# Nanobody design against a DksA/TraR zinc finger protein

The target is a bacterial zinc finger DksA/TraR C4-type domain-containing protein.

Target sequence: MPEALTEDEIGVLQRSLLALAEELRSLLSSSQEGARPVDLDEPIGRLSRMDAMQQQSMLRANRVSAQMRLRQAEAAMRRFELDEYGICVECGEDVGFARLEARPEAPFCLQCQSLRESRNT

Starting nanobody, numbered sequentially along the chain: EVQLVESGGGVVQPGGSLRLSCAASGFTFRLSSMYWYRQAAGIERELIASIYMSGRTNYVDSVKGRFTISRDNSENTMYLQMNSLRAEDTGLYYCAASEYLNGTLSFYWGQGTLVTVSS

Predicted complex (target, then binder):
């Protein structure tokens, strides 16, 4: 059974979450130029125009995923201020250190996450 | 537009009761956890009661047995029944919500309703 987080575990998770958010912000800042639409008239000297369009499509998808994950991380950081970090939003049980160590931004315990994934099928 | 509107605050004597309401609109109430916070003068806002999507509730020790949080998903309303009020319960009471949507949580706050417990 997951247990409540210790003070040391809270500290570890808070540092991990800050590091994750900073990494995602850096990724989004550095990739903004590459997400602009491909200009089909640009000179040859990079990947072919078709390869460039495929790369841009992948970068846009990666940016969307990174933006979502950043929002999740920021929401998790606010839960520290709200005295709700580490508590499942669905059921109110402790999420547990093991899950949060892997996914510090997670809002649900494993059981609730699994049930929600089943409902979406 | 999200709105959380608290009501039911007022002046009451020690030992008295009040019932606070929080009417919600502009988000999916049943996909949210709801909270009551209070803020006494000169103190940071404090979480005092939570009610989760499942209906499970949590309370801080200082209000356990005296306060009861509840929700009515059909009316998009959360309540806080406050019994056996004490002077230290005086403060501004805020309704809050965390809505899970599009893979993340969004947080919303009400404006607060004042509760004064005084003789």
């Amino acid at each position: 059974m997951p247990e409540a987080l210790t003070e040391d575990e809270i500290g570890v998770l808070q540092r991990s979450l800050l590091a994750l958010a900073e990494e995602l912000r850096s990724l989004l800042s550095s990739s903004q130029e590459g997400a602009r639409p491909v200009d089909l008239d640009e000179p040859i000297g990079r990947l072919s125009r078709m390869d460039a369009m495929q790369q841009q499509s992948m970068l846009r998808a990666n940016r969307v995923s990174a933006q979502m994950r950043l929002r999740q991380a920021e929401a998790a950081m606010r839960r520290f201020e709200l005295d709700e970090y580490g508590i499942c939003v669905e059921c109110g049980e402790d999420v547990g250190f093991a899950r949060l160590e892997a996914r510090p931004e997670a809002p649900f315990c494993l059981q609730c996450q699994s049930l929600r994934e089943s409902r979406n099928t | 537009e999200v709105q959380l509107v608290e009501s039911g605050g007022g002046v009451v004597q020690p030992g008295g009761s009040l019932r606070l309401s929080c009417a919600a609109s502009g988000f999916t109430f049943r996909l949210s956890s709801m909270y009551w916070y209070r803020q006494a003068a000169g103190i940071e806002r404090e979480l005092i009661a939570s009610i989760y999507m499942s209906g499970r509730t949590n309370y801080v020790d200082s209000v356990k047995g005296r306060f009861t949080i509840s929700r009515d998903n059909s009316e998009n309303t959360m309540y806080l029944q406050m019994n056996s009020l004490r002077a230290e319960d005086t403060g501004l009471y805020y309704c809050a919500a965390s809505e899970y949507l599009n893979g993340t949580l969004s947080f919303y706050w009400g404006q607060g309703t004042l509760v004064t417990v005084s003789s």

All structures here are computed models, and every binding outcome is a prediction drawn from them rather than a measurement.

## CDR2 and the edge of CDR3

Trial 1 mutates the binder's methionine 53 to histidine. In the starting design, our first reference, this CDR2 residue rests against target Glu90, and their backbones share a hydrogen bond. Predicted engagement of the target wanes, so the reference stays. His53 keeps both contacts and adds a hydrogen bond to Glu90, but contacts shift elsewhere, and binder Gly103 loses its bond to target Gln72. An extra local bond need not improve the whole interface.

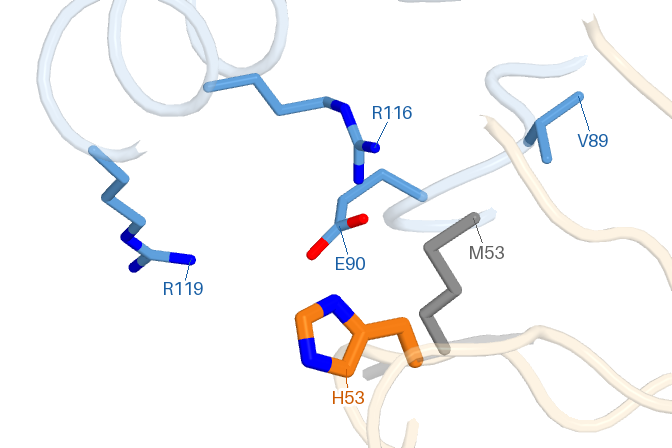
Methionine 53 to histidine, with the old side chain gray, the new one orange, and target Val89, Glu90, Arg116 and Arg119 blue. Throughout, dashed lines are the polar contacts of just the one model drawn; the text goes by what most predictions agree on, which may be fewer bonds.

Trial 2 changes threonine 104 to glutamine in CDR3, where the threonine only grazes the target's helical Arg71, Gln72 and Ala75. This variant is predicted to bind about as tightly as the reference and is not kept. Gln104 lies against Arg71, but the contact may be too modest to repay the cost of ordering a flexible side chain.

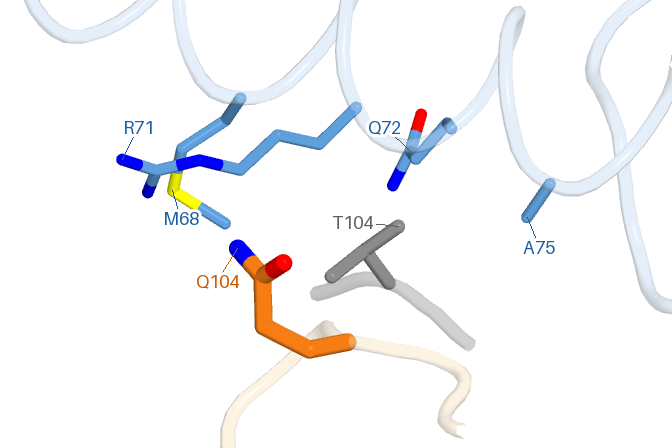
Threonine 104 to glutamine, beside target Met68, Arg71, Gln72 and Ala75.

Trial 3 changes tyrosine 52 to leucine in CDR2. The tyrosine hydrogen-bonds to target Glu84 and lies across a loop surface formed by Glu84, Ile87, Val89, Cys91 and Gly92. In brief, the prediction is far worse. The variant cannot be placed reliably on the target, so its contacts are unknown. Leucine lacks both the broad ring and the hydroxyl, and either loss could matter.

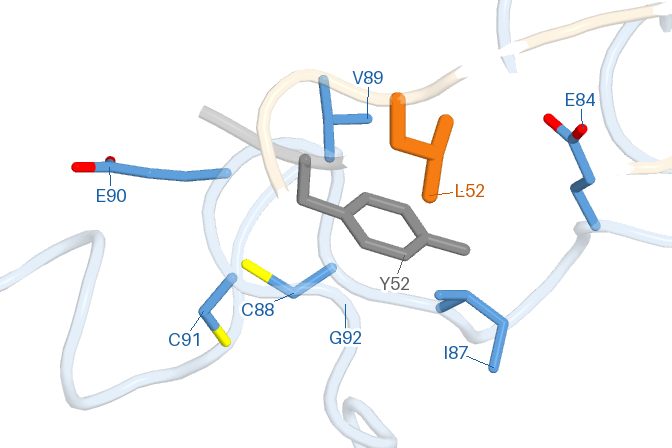
Tyrosine 52 to leucine, with target Glu84 and Ile87 through Gly92.

Trial 4 changes methionine 53 to isoleucine, again at the binder position that meets target Glu90. Owing to this mutation, the modelled complex strengthens, and the variant becomes the reference. Ile53 touches both Val89 and Glu90 on the target and makes backbone hydrogen bonds with each. Its beta-branched side chain favors an extended backbone, which may help it pair with this loop.

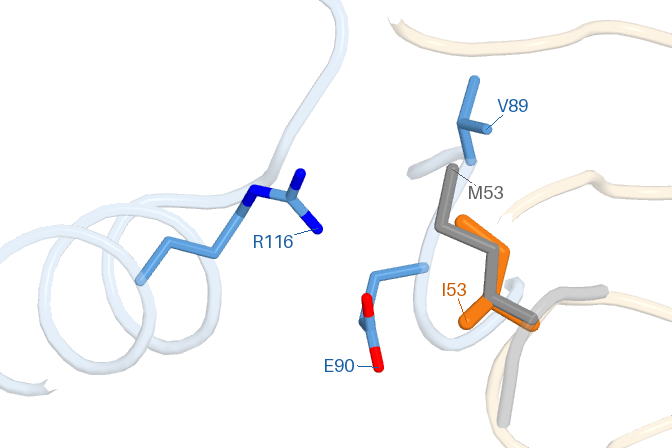
Methionine 53 to isoleucine, near target Val89, Glu90 and Arg116.

## Aromatic side chains and their neighbors

Trial 5 combines serine 33 to methionine in CDR1 with tyrosine 52 to phenylalanine. Ser33 now only brushes target Val89, while Tyr52 covers the target loop and bonds to its Glu84. Predicted engagement falls sharply, and no dependable bound structure emerges. The missing hydroxyl, the added bulk at position 33, or both could be responsible.

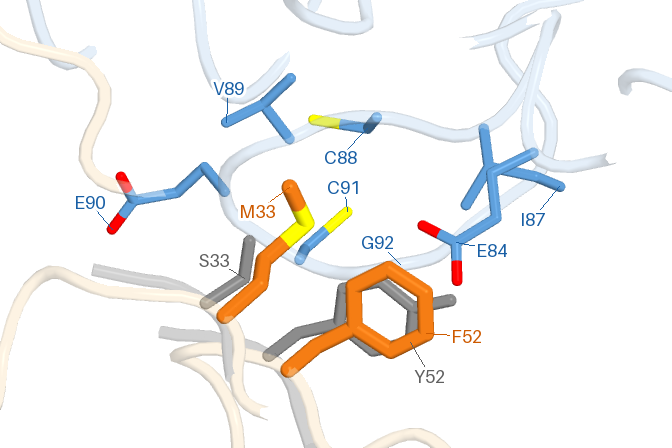
Tyrosine 52 to phenylalanine and serine 33 to methionine, with target Glu84 and Ile87 through Gly92.

Trial 6 pairs tyrosine 52 to phenylalanine with phenylalanine 107 to tryptophan. Tyr52 sits on the same loop, and Phe107, in CDR3, leans on target Leu82. The variant is expected to bind far less tightly than the reference. Trp107 still touches Leu82, and Phe52 keeps most of the loop contacts but loses Glu84 entirely. Binder Ile53 also loses its backbone bond to target Val89. This suggests that the tyrosine hydroxyl matters, although the tryptophan may share the blame.

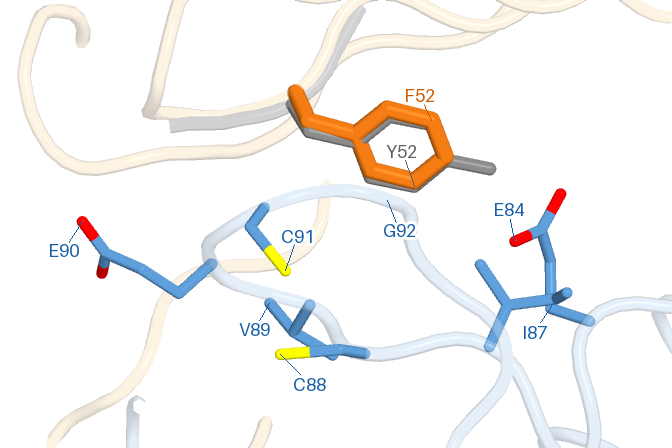
Tyrosine 52 to phenylalanine, facing target Glu84, Ile87, Val89, Cys91 and Gly92.

Trial 7 changes serine 50 to glycine in CDR2 and tyrosine 100 to glutamate in CDR3. Ser50 hydrogen-bonds to target Glu84, and Tyr100 rests on target Pro107, Phe108 and Arg116. The computed verdict is much worse, with no trustworthy placement of the binder. The pair removes a hydrogen-bonding group and an aromatic surface at once, so their costs cannot be separated.

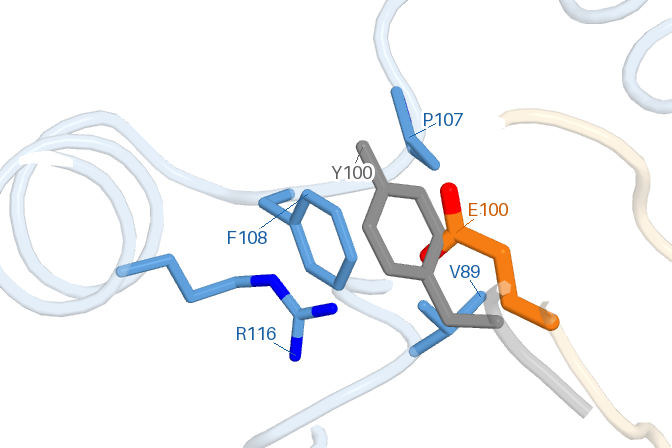
Tyrosine 100 to glutamate, with target Val89, Pro107, Phe108 and Arg116.

## Around target Glu90 and Arg116

Trial 8 changes leucine 31 to aspartate in CDR1 and serine 54 to alanine in CDR2. Leu31 has no lasting target contact, while Ser54 bonds to the backbone of target Glu90 through both its backbone and its side chain. With these mutations the predicted complex strengthens, and both join Ile53 in the reference.

Asp31 forms a salt bridge with target Arg116, despite lying near the like charge of Glu90. Ala54 keeps the backbone bond and nestles against Glu90. The charge pair is a plausible source of the gain, but neither mutation is tested alone.

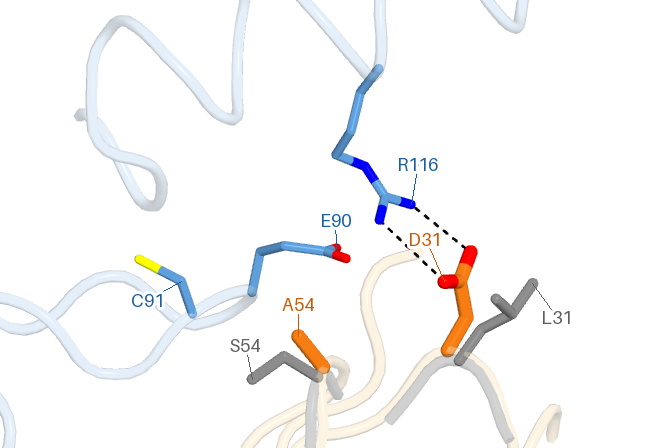
Serine 54 to alanine and leucine 31 to aspartate, with target Glu90, Cys91 and Arg116.

Trial 9 changes isoleucine 53 to valine and alanine 54 to histidine. Both original binder residues pair with the backbone of target Glu90, and Ile53 also pairs with Val89. Modelled engagement declines, so neither mutation is kept. Val53 loses the Val89 contacts, His54 trades backbone pairing for a different hydrogen bond to Glu90, and the binder's Asp31 salt bridge disappears. Shrinking one side chain while enlarging its neighbor probably disturbs the fit of the loop.

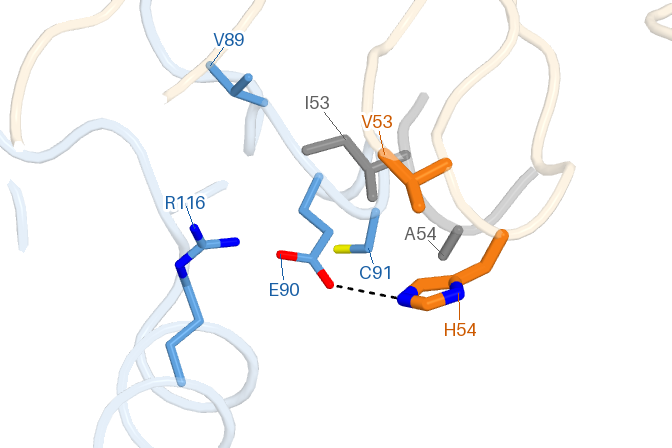
Isoleucine 53 to valine and alanine 54 to histidine, near target Val89, Glu90, Cys91 and Arg116.

## CDR3, the target's helical surface and the adjoining loop

Trial 10 changes leucine 101 to valine and serine 106 to threonine, two CDR3 residues without steady target contacts. By prediction, the variant may well bind as tightly as the reference, which stays. Binder Thr104 gains a contact with target Gln72, but neither new residue engages the target, which probably explains the tolerance.

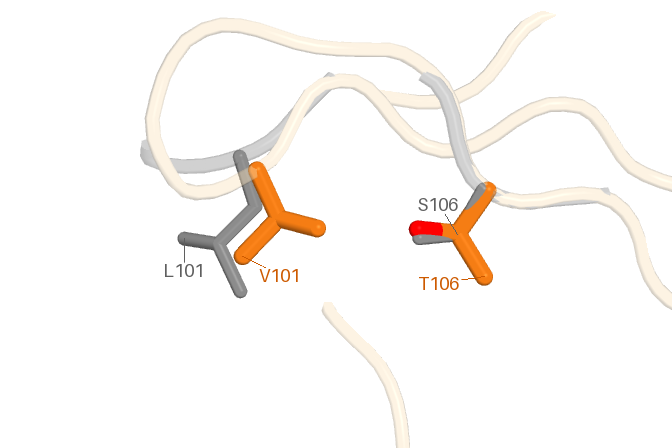
Leucine 101 to valine and serine 106 to threonine, with no target residue near enough to draw.

Trial 11 changes glycine 103 to serine, where the CDR3 backbone hydrogen-bonds to target Gln72. In a word, the prediction is neutral, and glycine is retained. Ser103 makes the same bond, which needs no side chain, so the added hydroxyl apparently contributes little.

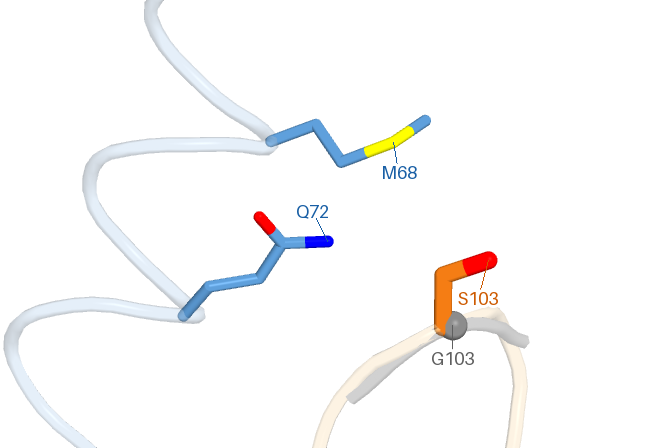
Glycine 103 to serine, beside target Met68 and Gln72.

Trial 12 combines threonine 104 to glycine with phenylalanine 107 to glutamine. Thr104 skims target Arg71, Gln72 and Ala75, while Phe107 now lies against target Arg78 and Leu82. Owing to the pair, the modelled complex weakens. Gln107 touches the same two residues, and Gly104 remains marginal, so the contacts offer little explanation. A smaller nonpolar surface or a more flexible loop might account for the loss.

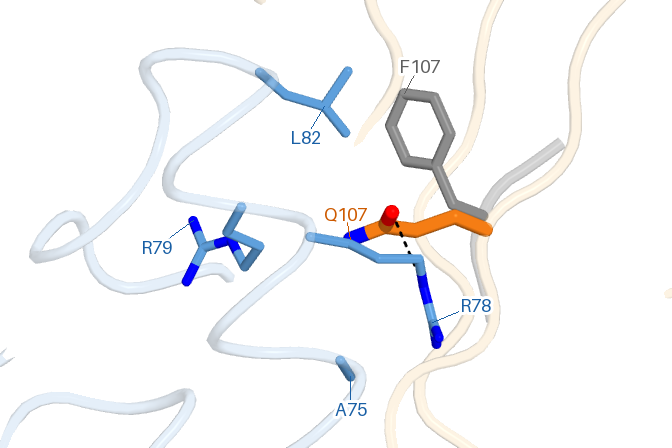
Phenylalanine 107 to glutamine, with target Ala75, Arg78, Arg79 and Leu82.

Trial 13 changes tyrosine 52 to glutamine and asparagine 102 to phenylalanine. Tyr52 holds target Glu84 and the nearby loop, whereas Asn102, in CDR3, scarcely reaches target Met68. Predicted engagement drops steeply, leaving no reliable bound arrangement. Given trial 3, losing the tyrosine is the likelier cause, though Phe102 cannot be cleared.

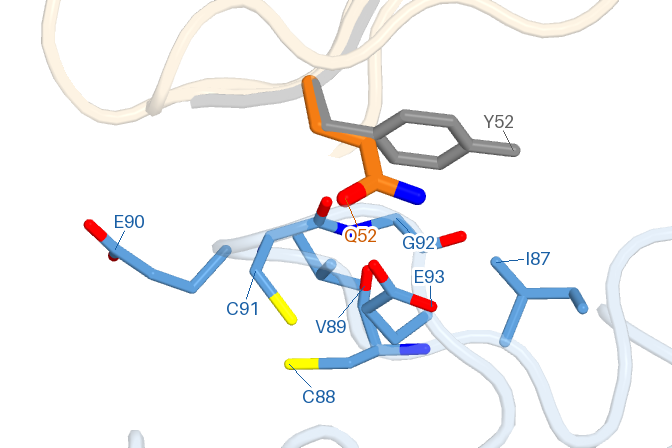
Tyrosine 52 to glutamine, with the variant overlaid on the earlier design's pose beside target Ile87 through Glu93.

Trial 14 changes phenylalanine 107 to aspartate, replacing the binder ring that rests on target Arg78 and Leu82. Taken alone, this mutation is predicted to tighten binding, and it enters the reference. Asp107 forms salt bridges with target Arg78 and Arg79. Arg79 also gains hydrogen bonds from binder Tyr35 and Ser98 and a contact with binder Leu105.

The carboxylate probably suits this basic patch and helps organize a polar network around it. Uncharged glutamine, tried in trial 12, cannot form those salt bridges. A position occupied by a hydrophobic residue may therefore be better served by a charge.

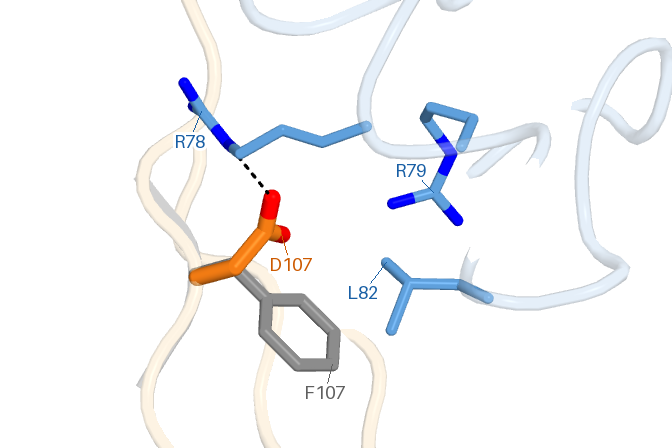
Phenylalanine 107 to aspartate, with target Arg78, Arg79 and Leu82.

Trial 15 changes the binder's serine 106 to tyrosine. In the new reference, this serine just brushes target Arg78. The prediction comes out neutral, and the mutation is not kept. Tyr106 makes equally faint contact, so its larger surface seems to go unused.

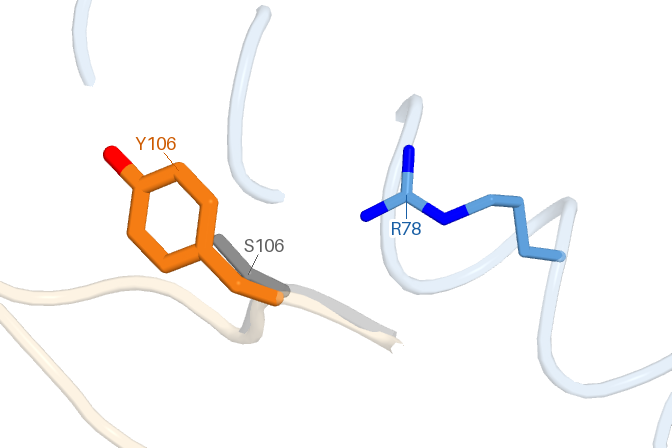
Serine 106 to tyrosine, near target Arg78.

Trial 16 changes the same serine 106 to aspartate, at the fringe of target Arg78. With this mutation the modelled complex holds about as before, and serine again stays. Asp106 only grazes the arginine and forms no salt bridge. Comparison with Asp107 next door suggests that a complementary charge helps only when it is positioned to meet its partner.

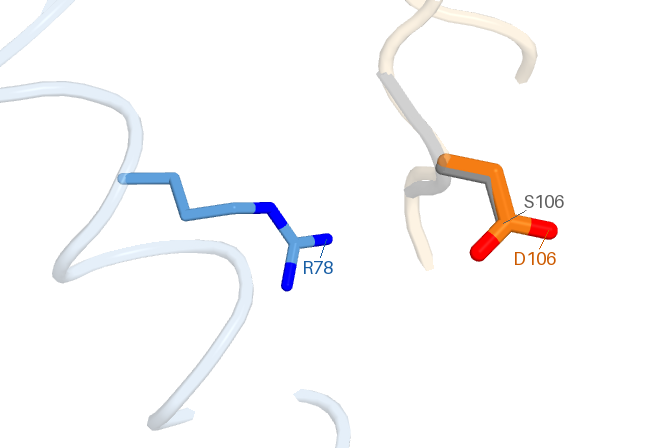
Serine 106 to aspartate, near target Arg78.

## CDR2 along the target loop

Trial 17 changes arginine 56 to glutamine in CDR2. The arginine lies on target Cys91 and Gly92 and forms a salt bridge with Glu93. Predicted engagement persists essentially unchanged, and the reference stands. Gln56 keeps only the Cys91 contact, while binder Asn58 gains a hydrogen bond to the Gly92 backbone. That bond may compensate, or the salt bridge may be worth little to begin with.

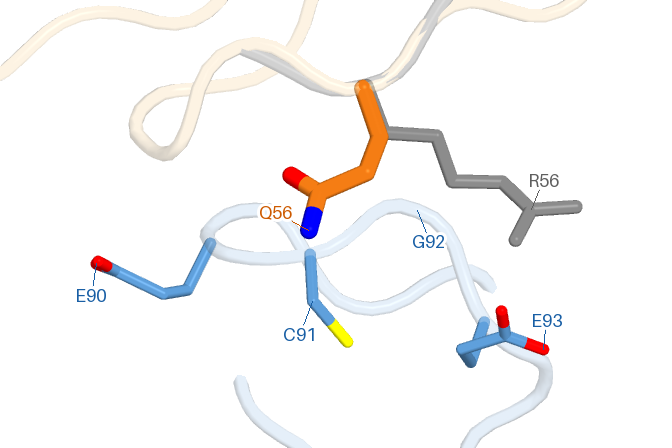
Arginine 56 to glutamine, with target Glu90, Cys91, Gly92 and Glu93.

Trial 18 changes tyrosine 52 to isoleucine, where the binder meets target Glu84, Ile87, Val89, Cys91 and Gly92. The variant is expected to bind much less tightly than the reference. Ile52 touches only Val89, and the binder shifts on the target. Its Tyr35 loses target Arg79 and Glu84, and its Tyr37 loses a hydrogen bond to the backbone of target Leu82. Despite a few new contacts elsewhere, a short branched side chain seems unable to seat the binder as tyrosine does.

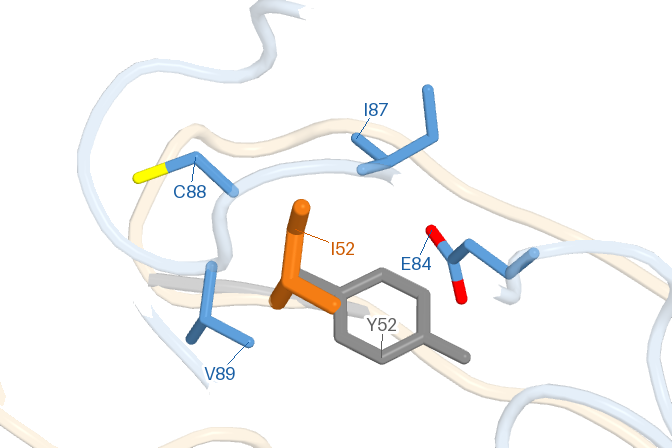
Tyrosine 52 to isoleucine, with the old binder overlaid on the new pose beside target Glu84, Ile87, Cys88 and Val89.

## The whole interface

The best design is the reference from trial 14. It carries leucine 31 to aspartate, methionine 53 to isoleucine, serine 54 to alanine and phenylalanine 107 to aspartate. It is predicted to bind far better than the start, and its interface is modelled with confidence.

Final sequence: EVQLVESGGGVVQPGGSLRLSCAASGFTFRDSSMYWYRQAAGIERELIASIYIAGRTNYVDSVKGRFTISRDNSENTMYLQMNSLRAEDTGLYYCAASEYLNGTLSDYWGQGTLVTVSS

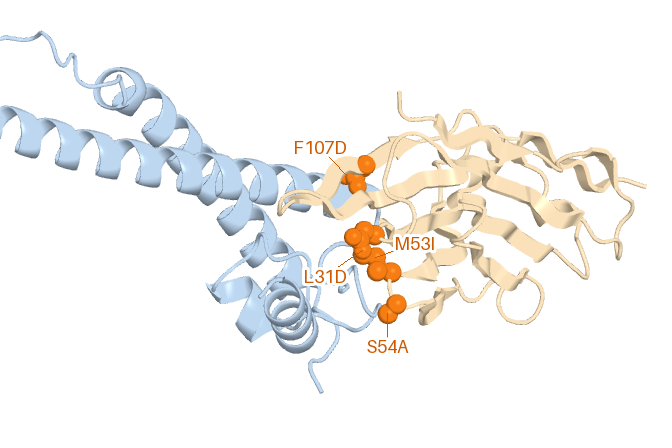
The final complex, with the target pale blue, the binder pale orange, and side chains that differ from the start as orange spheres.

The predictions most consistently favor tyrosine at binder position 52, with its ring on the target loop and its hydroxyl at target Glu84. Every variant lacking it fares far worse. Beside it, they favor isoleucine at 53 and a small residue such as alanine at 54, preserving backbone pairing with target Val89 and Glu90.

They also favor acidic side chains that reach the target's arginines: Asp107 at Arg78 and Arg79 and, on evidence from a paired mutation, Asp31 at Arg116. Binder Ser50 and Tyr100 are best retained, since replacing them together is very costly in the models. Framework residues Tyr37, Leu47 and Trp109 cover target Leu82 through Glu84, although no trial tests them.

The predictions argue against histidine at 53, valine at 53 combined with histidine at 54, and glycine at 104 combined with glutamine at 107. Binder positions 56, 101, 103 and 106 tolerate the substitutions tried, as 104 tolerates glutamine, but none of these changes brings a clear predicted gain.